# A nanobody against thioredoxin

The target is thioredoxin from Mycoplasmatota: MTVINSSQEFKKTLEENERVLVDFYADWCGPCKMMAPLFEQASKEVTGVTFAKLNVDVVAEVAQEFQIFSIPTTIAFLKGKMVGQPTPGFMPKEQIIKLANTLKSE

The starting nanobody, numbered sequentially along its chain, is: QVQLQESGGGLVQPGGSLRLSCAASGLTGDYYLMSWYRQAPGKERELVATTDNLGLYIQYADSVKGRFTISRDNAKNTVSLQMNSLKPEDTAVYYCNLGELVDGEVDEYWGQGTQVTVSS

All structures and binding effects described here are computed, not measured.

## 1. Y57K

Binder Tyr57, in CDR2, rests against target Pro31 and hydrogen-bonds to the backbone of target Phe90. With lysine here, predicted affinity decreases sharply, and the starting design remains the incumbent. No reliable complex emerges. A flexible, charged chain is probably a poor substitute for a ring on this nonpolar surface.

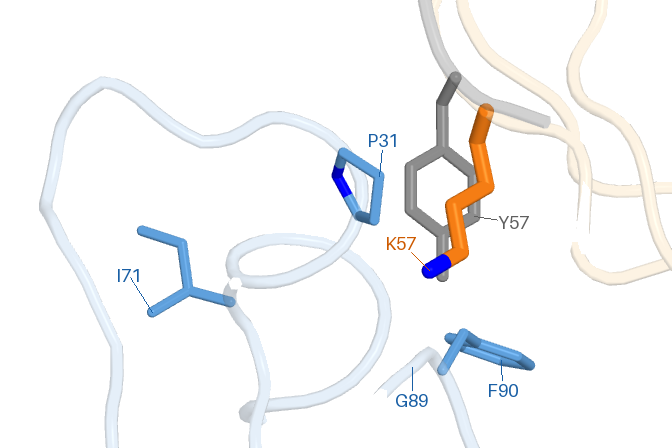
Y57K near target Pro31, Gly89 and Phe90, with the old side chain gray, the new one orange and target residues blue. Here and below, any dashes link polar atoms that lie close in one sampled model; the text goes by what most predictions agree on, which may be fewer bonds.

## 2. Y31L, Y32G, L101F and V106L

In CDR1, Tyr31 contacts target Gly30 and Met34, while Tyr32 grazes Met34. In CDR3, Leu101 meets target Lys33 and Met34, and Val106 meets Met34 and Pro37. The four mutations bring a large predicted loss and are dropped. The binding mode becomes uncertain. Reshaping so much around Met34 may spoil the fit, but no single mutation can be blamed.

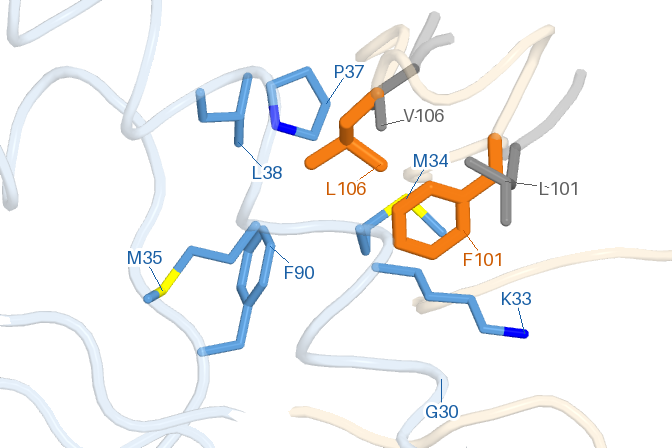
V106L and L101F laid onto the incumbent's pose, near target Lys33, Met34, Pro37 and Leu38.

## 3. L33F

Leu33 of CDR1 lies against target Pro31, Met34 and Phe90. The phenylalanine variant is a far poorer predicted binder and is set aside. It has no dependable placement on the target, which suggests that this version of the interface does not readily accommodate the larger ring.

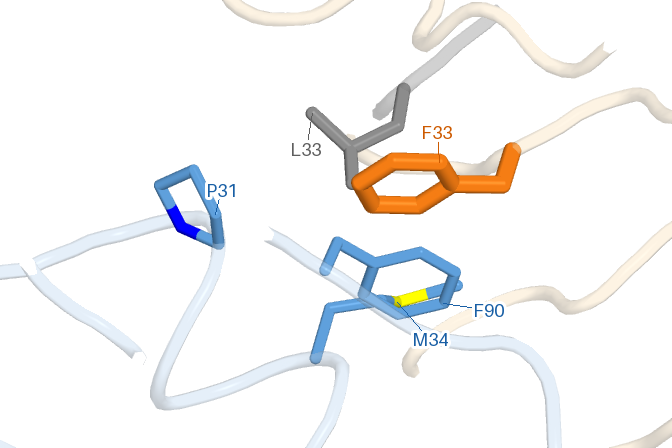
L33F beside target Pro31, Met34 and Phe90.

## 4. L54P and L56R

Neither of these CDR2 leucines makes lasting contact with the target. Predicted binding is improved, and the variant becomes the incumbent.

Pro54 and Arg56 also stay clear of the target, but nearby binder Gln59 adds packing against target Phe90. Proline may restrain the loop, and arginine suits solvent better than leucine does. Any such effect is indirect, and the two contributions cannot be separated.

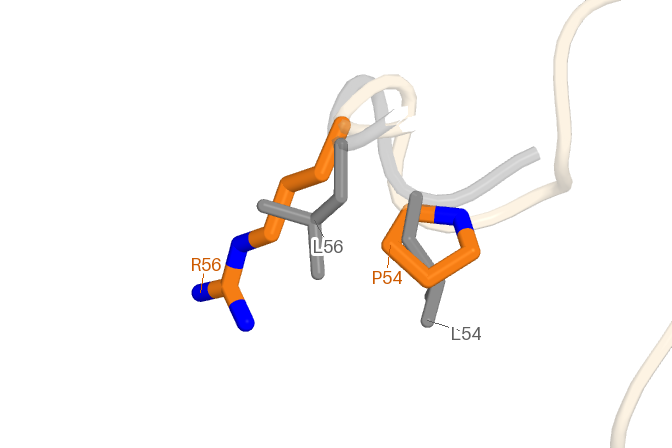
L54P and L56R, with no target residue close enough to draw.

## 5. L33F

In the new incumbent, binder Leu33 contacts target Met34 and Phe90. Phenylalanine again produces a large predicted loss, so leucine stays. The complex cannot be modelled with confidence, and the CDR2 changes have apparently done nothing to help the ring fit.

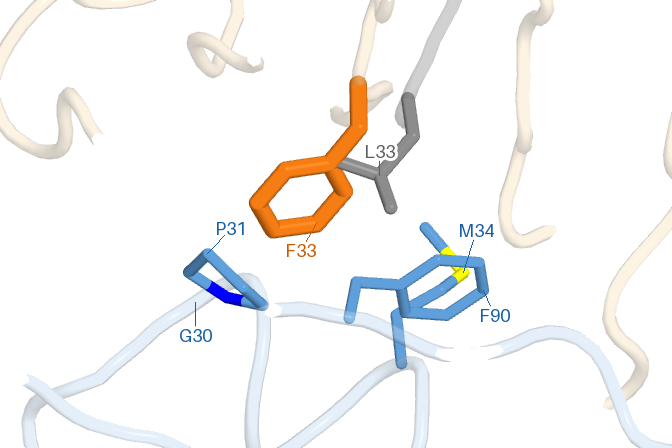
L33F among target Gly30, Pro31, Met34 and Phe90.

## 6. Y31R, Q59R, E100Y and V106R

Binder Gln59 lies against target Gly89 and Phe90 and hydrogen-bonds to the Phe90 backbone. Binder Tyr31 covers target Gly30 and Met34, Glu100 brushes Met34, and Val106 reaches Met34, Pro37 and Leu38.

Predicted affinity decreases steeply, and the incumbent stands. No trustworthy pose is found. Three arginines on a largely nonpolar face would be costly to strip of water, a plausible explanation for the set as a whole.

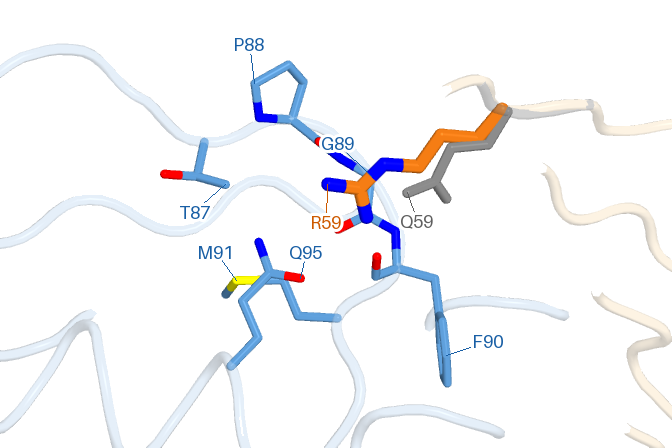
Q59R laid onto the incumbent's pose, near target Pro88, Gly89, Phe90 and Gln95.

## 7. G99L

Gly99 of CDR3 has no side chain and makes only marginal contact with target Met34. Leucine gives a predicted gain and is carried forward.

The new side chain nestles against target Met34 and Phe90. It probably fills space that glycine left empty, burying hydrophobic surface on both partners. As the only mutation in this variant, it can take the credit.

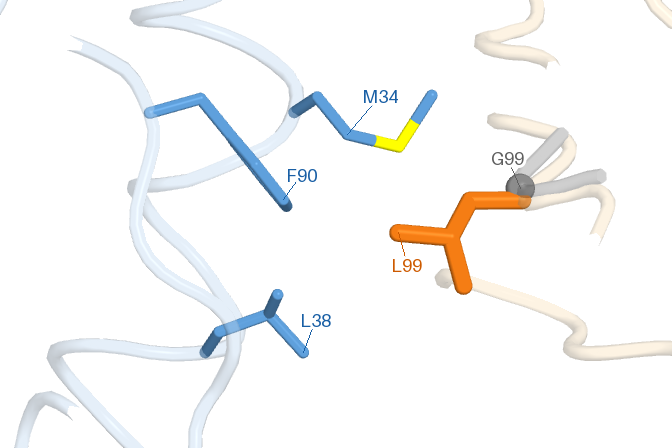
G99L beside target Met34, Leu38 and Phe90.

## 8. L33I, Y57L, L99W and L101F

Binder Leu33 and Leu99 both contact target Met34 and Phe90. Binder Tyr57 engages target Pro31 and Phe90, and Leu101 meets Lys33 and Met34. Predicted binding is greatly reduced, and none of the mutations is kept.

The variant finds no convincing orientation. All four replacements are hydrophobic, so that property alone is insufficient. Crowding in CDR3 and removal of the Tyr57 ring are both possible causes.

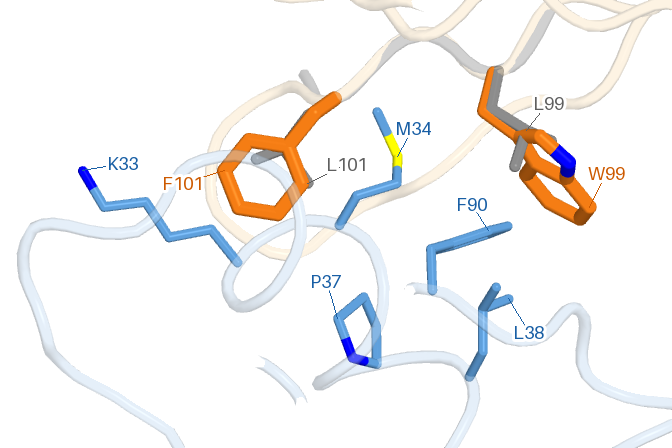
L99W and L101F laid onto the incumbent's pose, near target Lys33, Met34, Pro37, Leu38 and Phe90.

## 9. D52Y, L99I, L101M and V106P

Asp52 of CDR2 has no stable target contact. In CDR3, Leu99, Leu101 and Val106 share target Met34 and also touch Phe90, Lys33 and Pro37, respectively. This variant is a poorer predicted binder and is discarded.

Binder Tyr52 reaches target Gly30, Pro31 and Met34, but binder Tyr31 loses Gly30 and Met34, and Leu33 loses Met34. In CDR3, Ile99 only skims the target, Met101 shifts to Met34 and Pro37, and Pro106 retains just Pro37. The new contacts seem not to repay the lost ones.

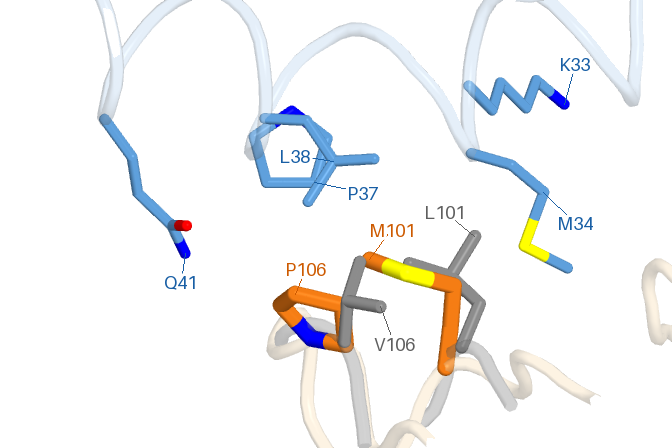
V106P and L101M near target Lys33, Met34, Pro37, Leu38 and Gln41.

## 10. L33F

Binder Leu33 still contacts target Met34 and Phe90, now in company with Leu99. With phenylalanine, predicted binding is essentially unchanged, and the incumbent is retained.

The ring keeps both contacts and adds target Pro31. Only G99L distinguishes this variant from variant 5, so Leu99 makes the ring tolerable, perhaps by anchoring the complex more firmly. A mutation's effect can depend strongly on its background.

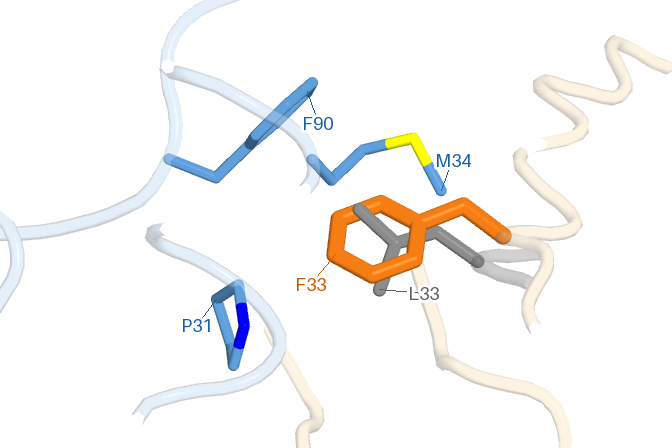
L33F against target Pro31, Met34 and Phe90.

## 11. Y32N, L33F, R56S and G104E

Binder Leu33 sits on target Met34 and Phe90. The other positions are peripheral: Tyr32 grazes target Met34, Gly104 grazes target Pro37, and Arg56 has no lasting partner. Predicted affinity holds about level, and the variant is not adopted.

Phe33 again adds target Pro31, while Asn32, Ser56 and Glu104 remain as detached as their predecessors. These edge positions appear to accept polar replacements.

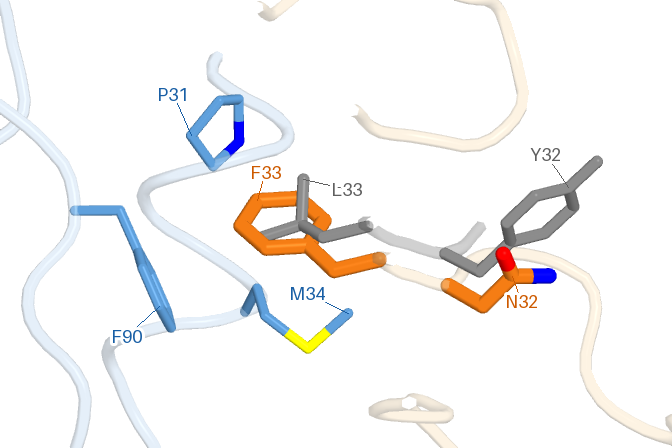
L33F and Y32N near target Pro31, Met34 and Phe90.

## 12. Y57V and L101D

Binder Tyr57 spans target Pro31 and Phe90, with its hydrogen bond to the Phe90 backbone, and binder Leu101 contacts Lys33 and Met34. The pair causes a predicted loss, leaving the incumbent in place.

Val57 keeps Pro31 but loses Phe90 and the hydrogen bond. Asp101 touches only Met34 and forms no salt bridge with Lys33. Binder Leu33 and Leu47 pick up target Pro31 and Pro92, respectively, evidently without compensating. The shorter reach at 57 or the charge beside methionine could be responsible.

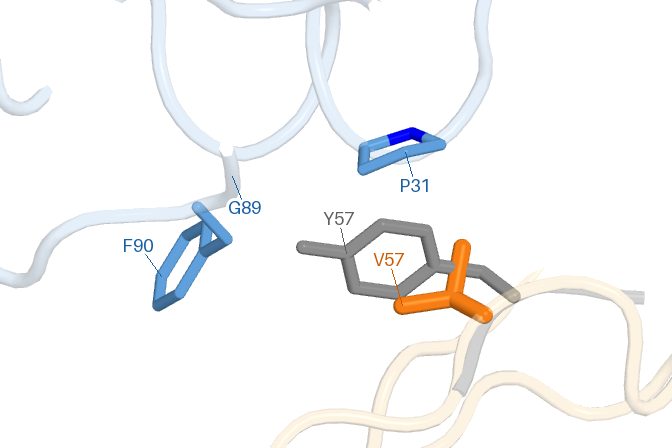
Y57V near target Pro31, Gly89 and Phe90.

## 13. D52E

Binder Asp52 stands off the target, and glutamate extends it by one methylene. Predicted binding is much the same, so Asp52 stays. The longer chain just reaches target Gly30 and Pro31, probably too lightly to matter, and neither offers a complementary charge.

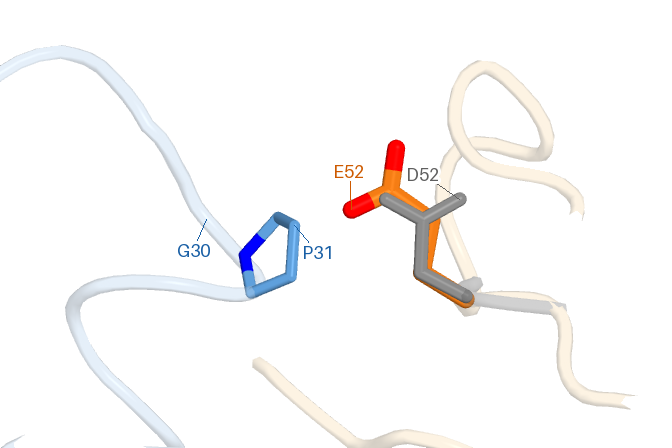
D52E near target Gly30 and Pro31.

## 14. L33F, Y57M, L99P and L101F

Binder Leu33 and Leu99 share target Met34 and Phe90, Tyr57 bridges Pro31 and Phe90, and Leu101 lies on Lys33 and Met34. Predicted affinity decreases markedly, and the variant is dropped.

Its docking is unresolved. It removes the Leu99 that made Phe33 tolerable, gives up the Tyr57 ring and may distort CDR3 with proline. Any of these could contribute.

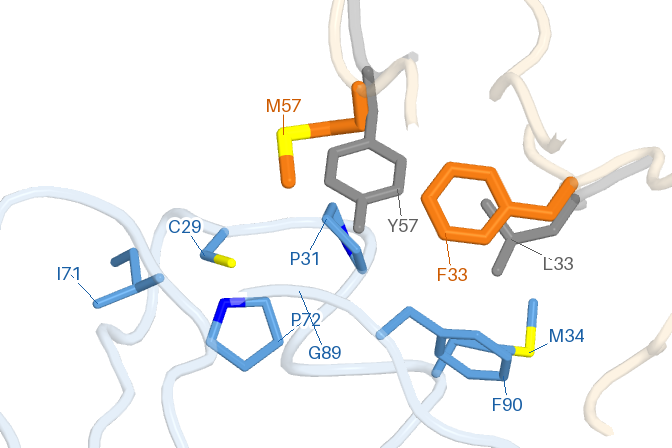
Y57M and L33F laid onto the incumbent's pose, near target Pro31, Met34, Gly89 and Phe90.

## 15. P54R and L99I

Binder Pro54 makes no persistent target contact, whereas Leu99 presses on target Met34 and Phe90. Predicted binding is reduced, and both original residues stay.

Arg54 remains off the target. Ile99 keeps leucine's partners, but binder Val106 loses target Met34. Isoleucine branches closer to the backbone and may disturb CDR3 packing, although losing proline's restraint on CDR2 could also explain the result.

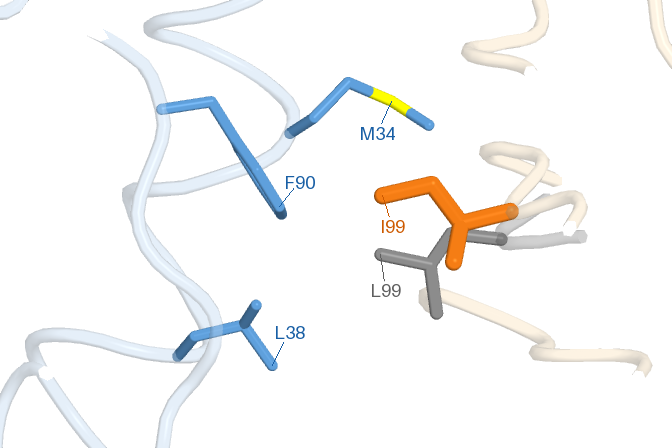
L99I beside target Met34, Leu38 and Phe90.

## 16. Y32N

Binder Tyr32 has only glancing contact with target Met34. Asparagine leaves predicted affinity about where it was, and the incumbent is unchanged. The same light contact persists, suggesting that this ring contributes little to recognition.

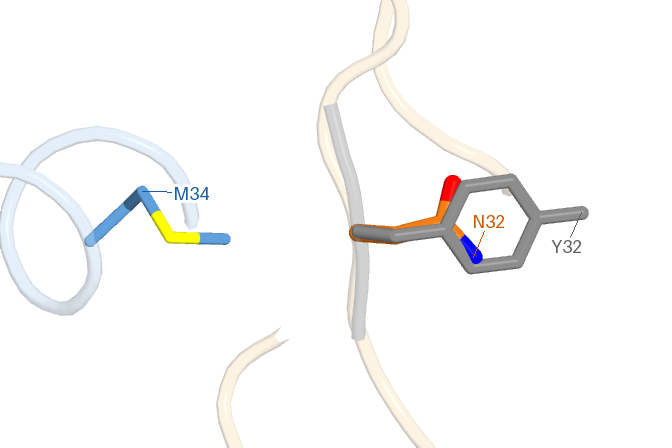
Y32N near target Met34.

## 17. Y31R and E100D

Binder Tyr31 covers target Gly30, Pro31 and Met34, while Glu100 only brushes Met34. The result is a large predicted loss, and neither mutation is retained.

Arg31 keeps just a faint contact with Met34, and binder Leu99 and Val106 both lose that residue. Asp100 stays marginal. The missing tyrosine ring is the likelier cause, since it lay broadly over this patch, though the mutations are not tested separately.

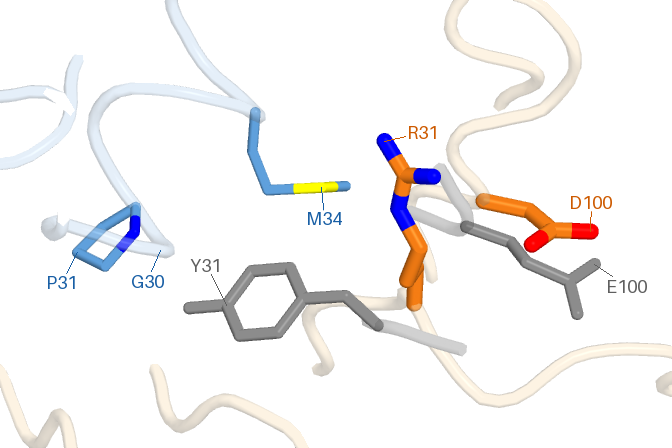
Y31R and E100D near target Gly30, Pro31 and Met34.

## 18. G29A, Y32N, L33F and D52E

Binder Gly29 and Asp52 have no stable target partners, Tyr32 grazes target Met34, and Leu33 contacts Met34 and Phe90. Predicted affinity increases, and this variant becomes the incumbent.

Phe33 adds target Pro31, Glu52 lightly touches Gly30 and Pro31, and binder Tyr31 gains a hydrogen bond to the backbone of target Gly30. Asn32 remains marginal, and Ala29 stays off the target. Y32N, L33F and D52E are each neutral alone in this background. Alanine may steady CDR1, or the mutations may cooperate, but G29A is never isolated.

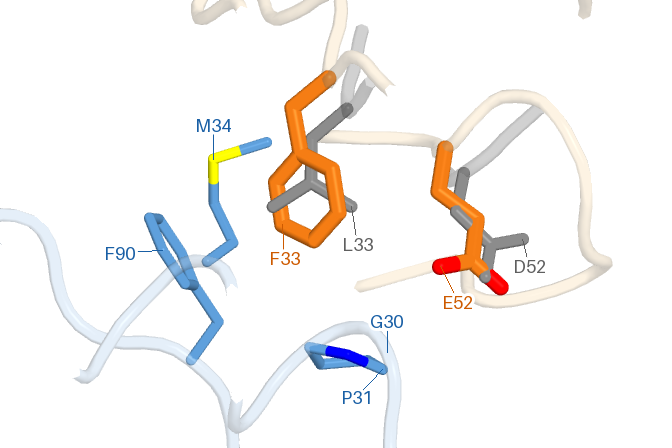
L33F and D52E near target Gly30, Pro31, Met34 and Phe90.

## What the predictions favor

Variant 18 is the best design overall, a far better predicted binder than the start, with a confidently modelled interface. It carries G29A, Y32N, L33F, D52E, L54P, L56R and G99L.

Its sequence is: QVQLQESGGGLVQPGGSLRLSCAASGLTADYNFMSWYRQAPGKERELVATTENPGRYIQYADSVKGRFTISRDNAKNTVSLQMNSLKPEDTAVYYCNLLELVDGEVDEYWGQGTQVTVSS

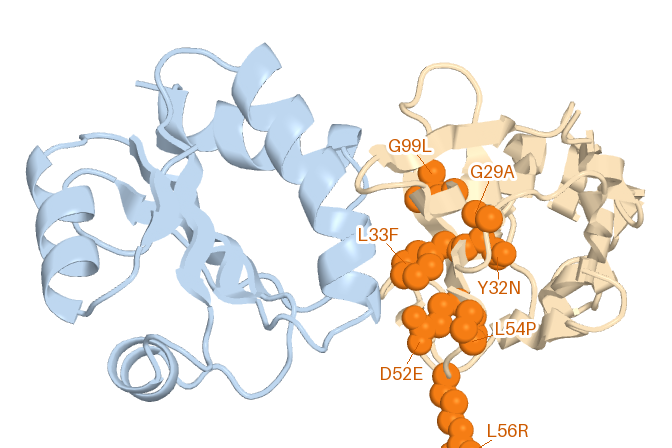
The final complex, with the target pale blue, the binder pale orange and side chains that differ from the start as orange spheres.

The predictions favor close, mostly nonpolar coverage of target Met34 and Phe90, extending to Pro31. Binder position 99 does best with leucine against both central residues. Position 33 takes leucine or phenylalanine, with the ring tolerated only when Leu99 is present. Medium-sized aliphatic side chains, Leu101 and Val106, continue along the target helix over Lys33, Met34, Pro37 and Leu38.

Around this center, the favored residues combine packing with hydrogen bonds to the target backbone: binder Tyr31 at Gly30, and binder Tyr57 and Gln59 at Phe90. Framework Tyr37 and Leu47 add contact with target Pro92. Peripheral binder positions 32, 52, 56 and 104 accept polar side chains, and proline at 54 is worth retaining.

The predictions disfavor replacing Tyr31 or Tyr57, introducing charges over the nonpolar patch, and placing bulky rings at 99 or 101, although much of that evidence comes from combined mutations. They favor filling an empty space while preserving the packing around it.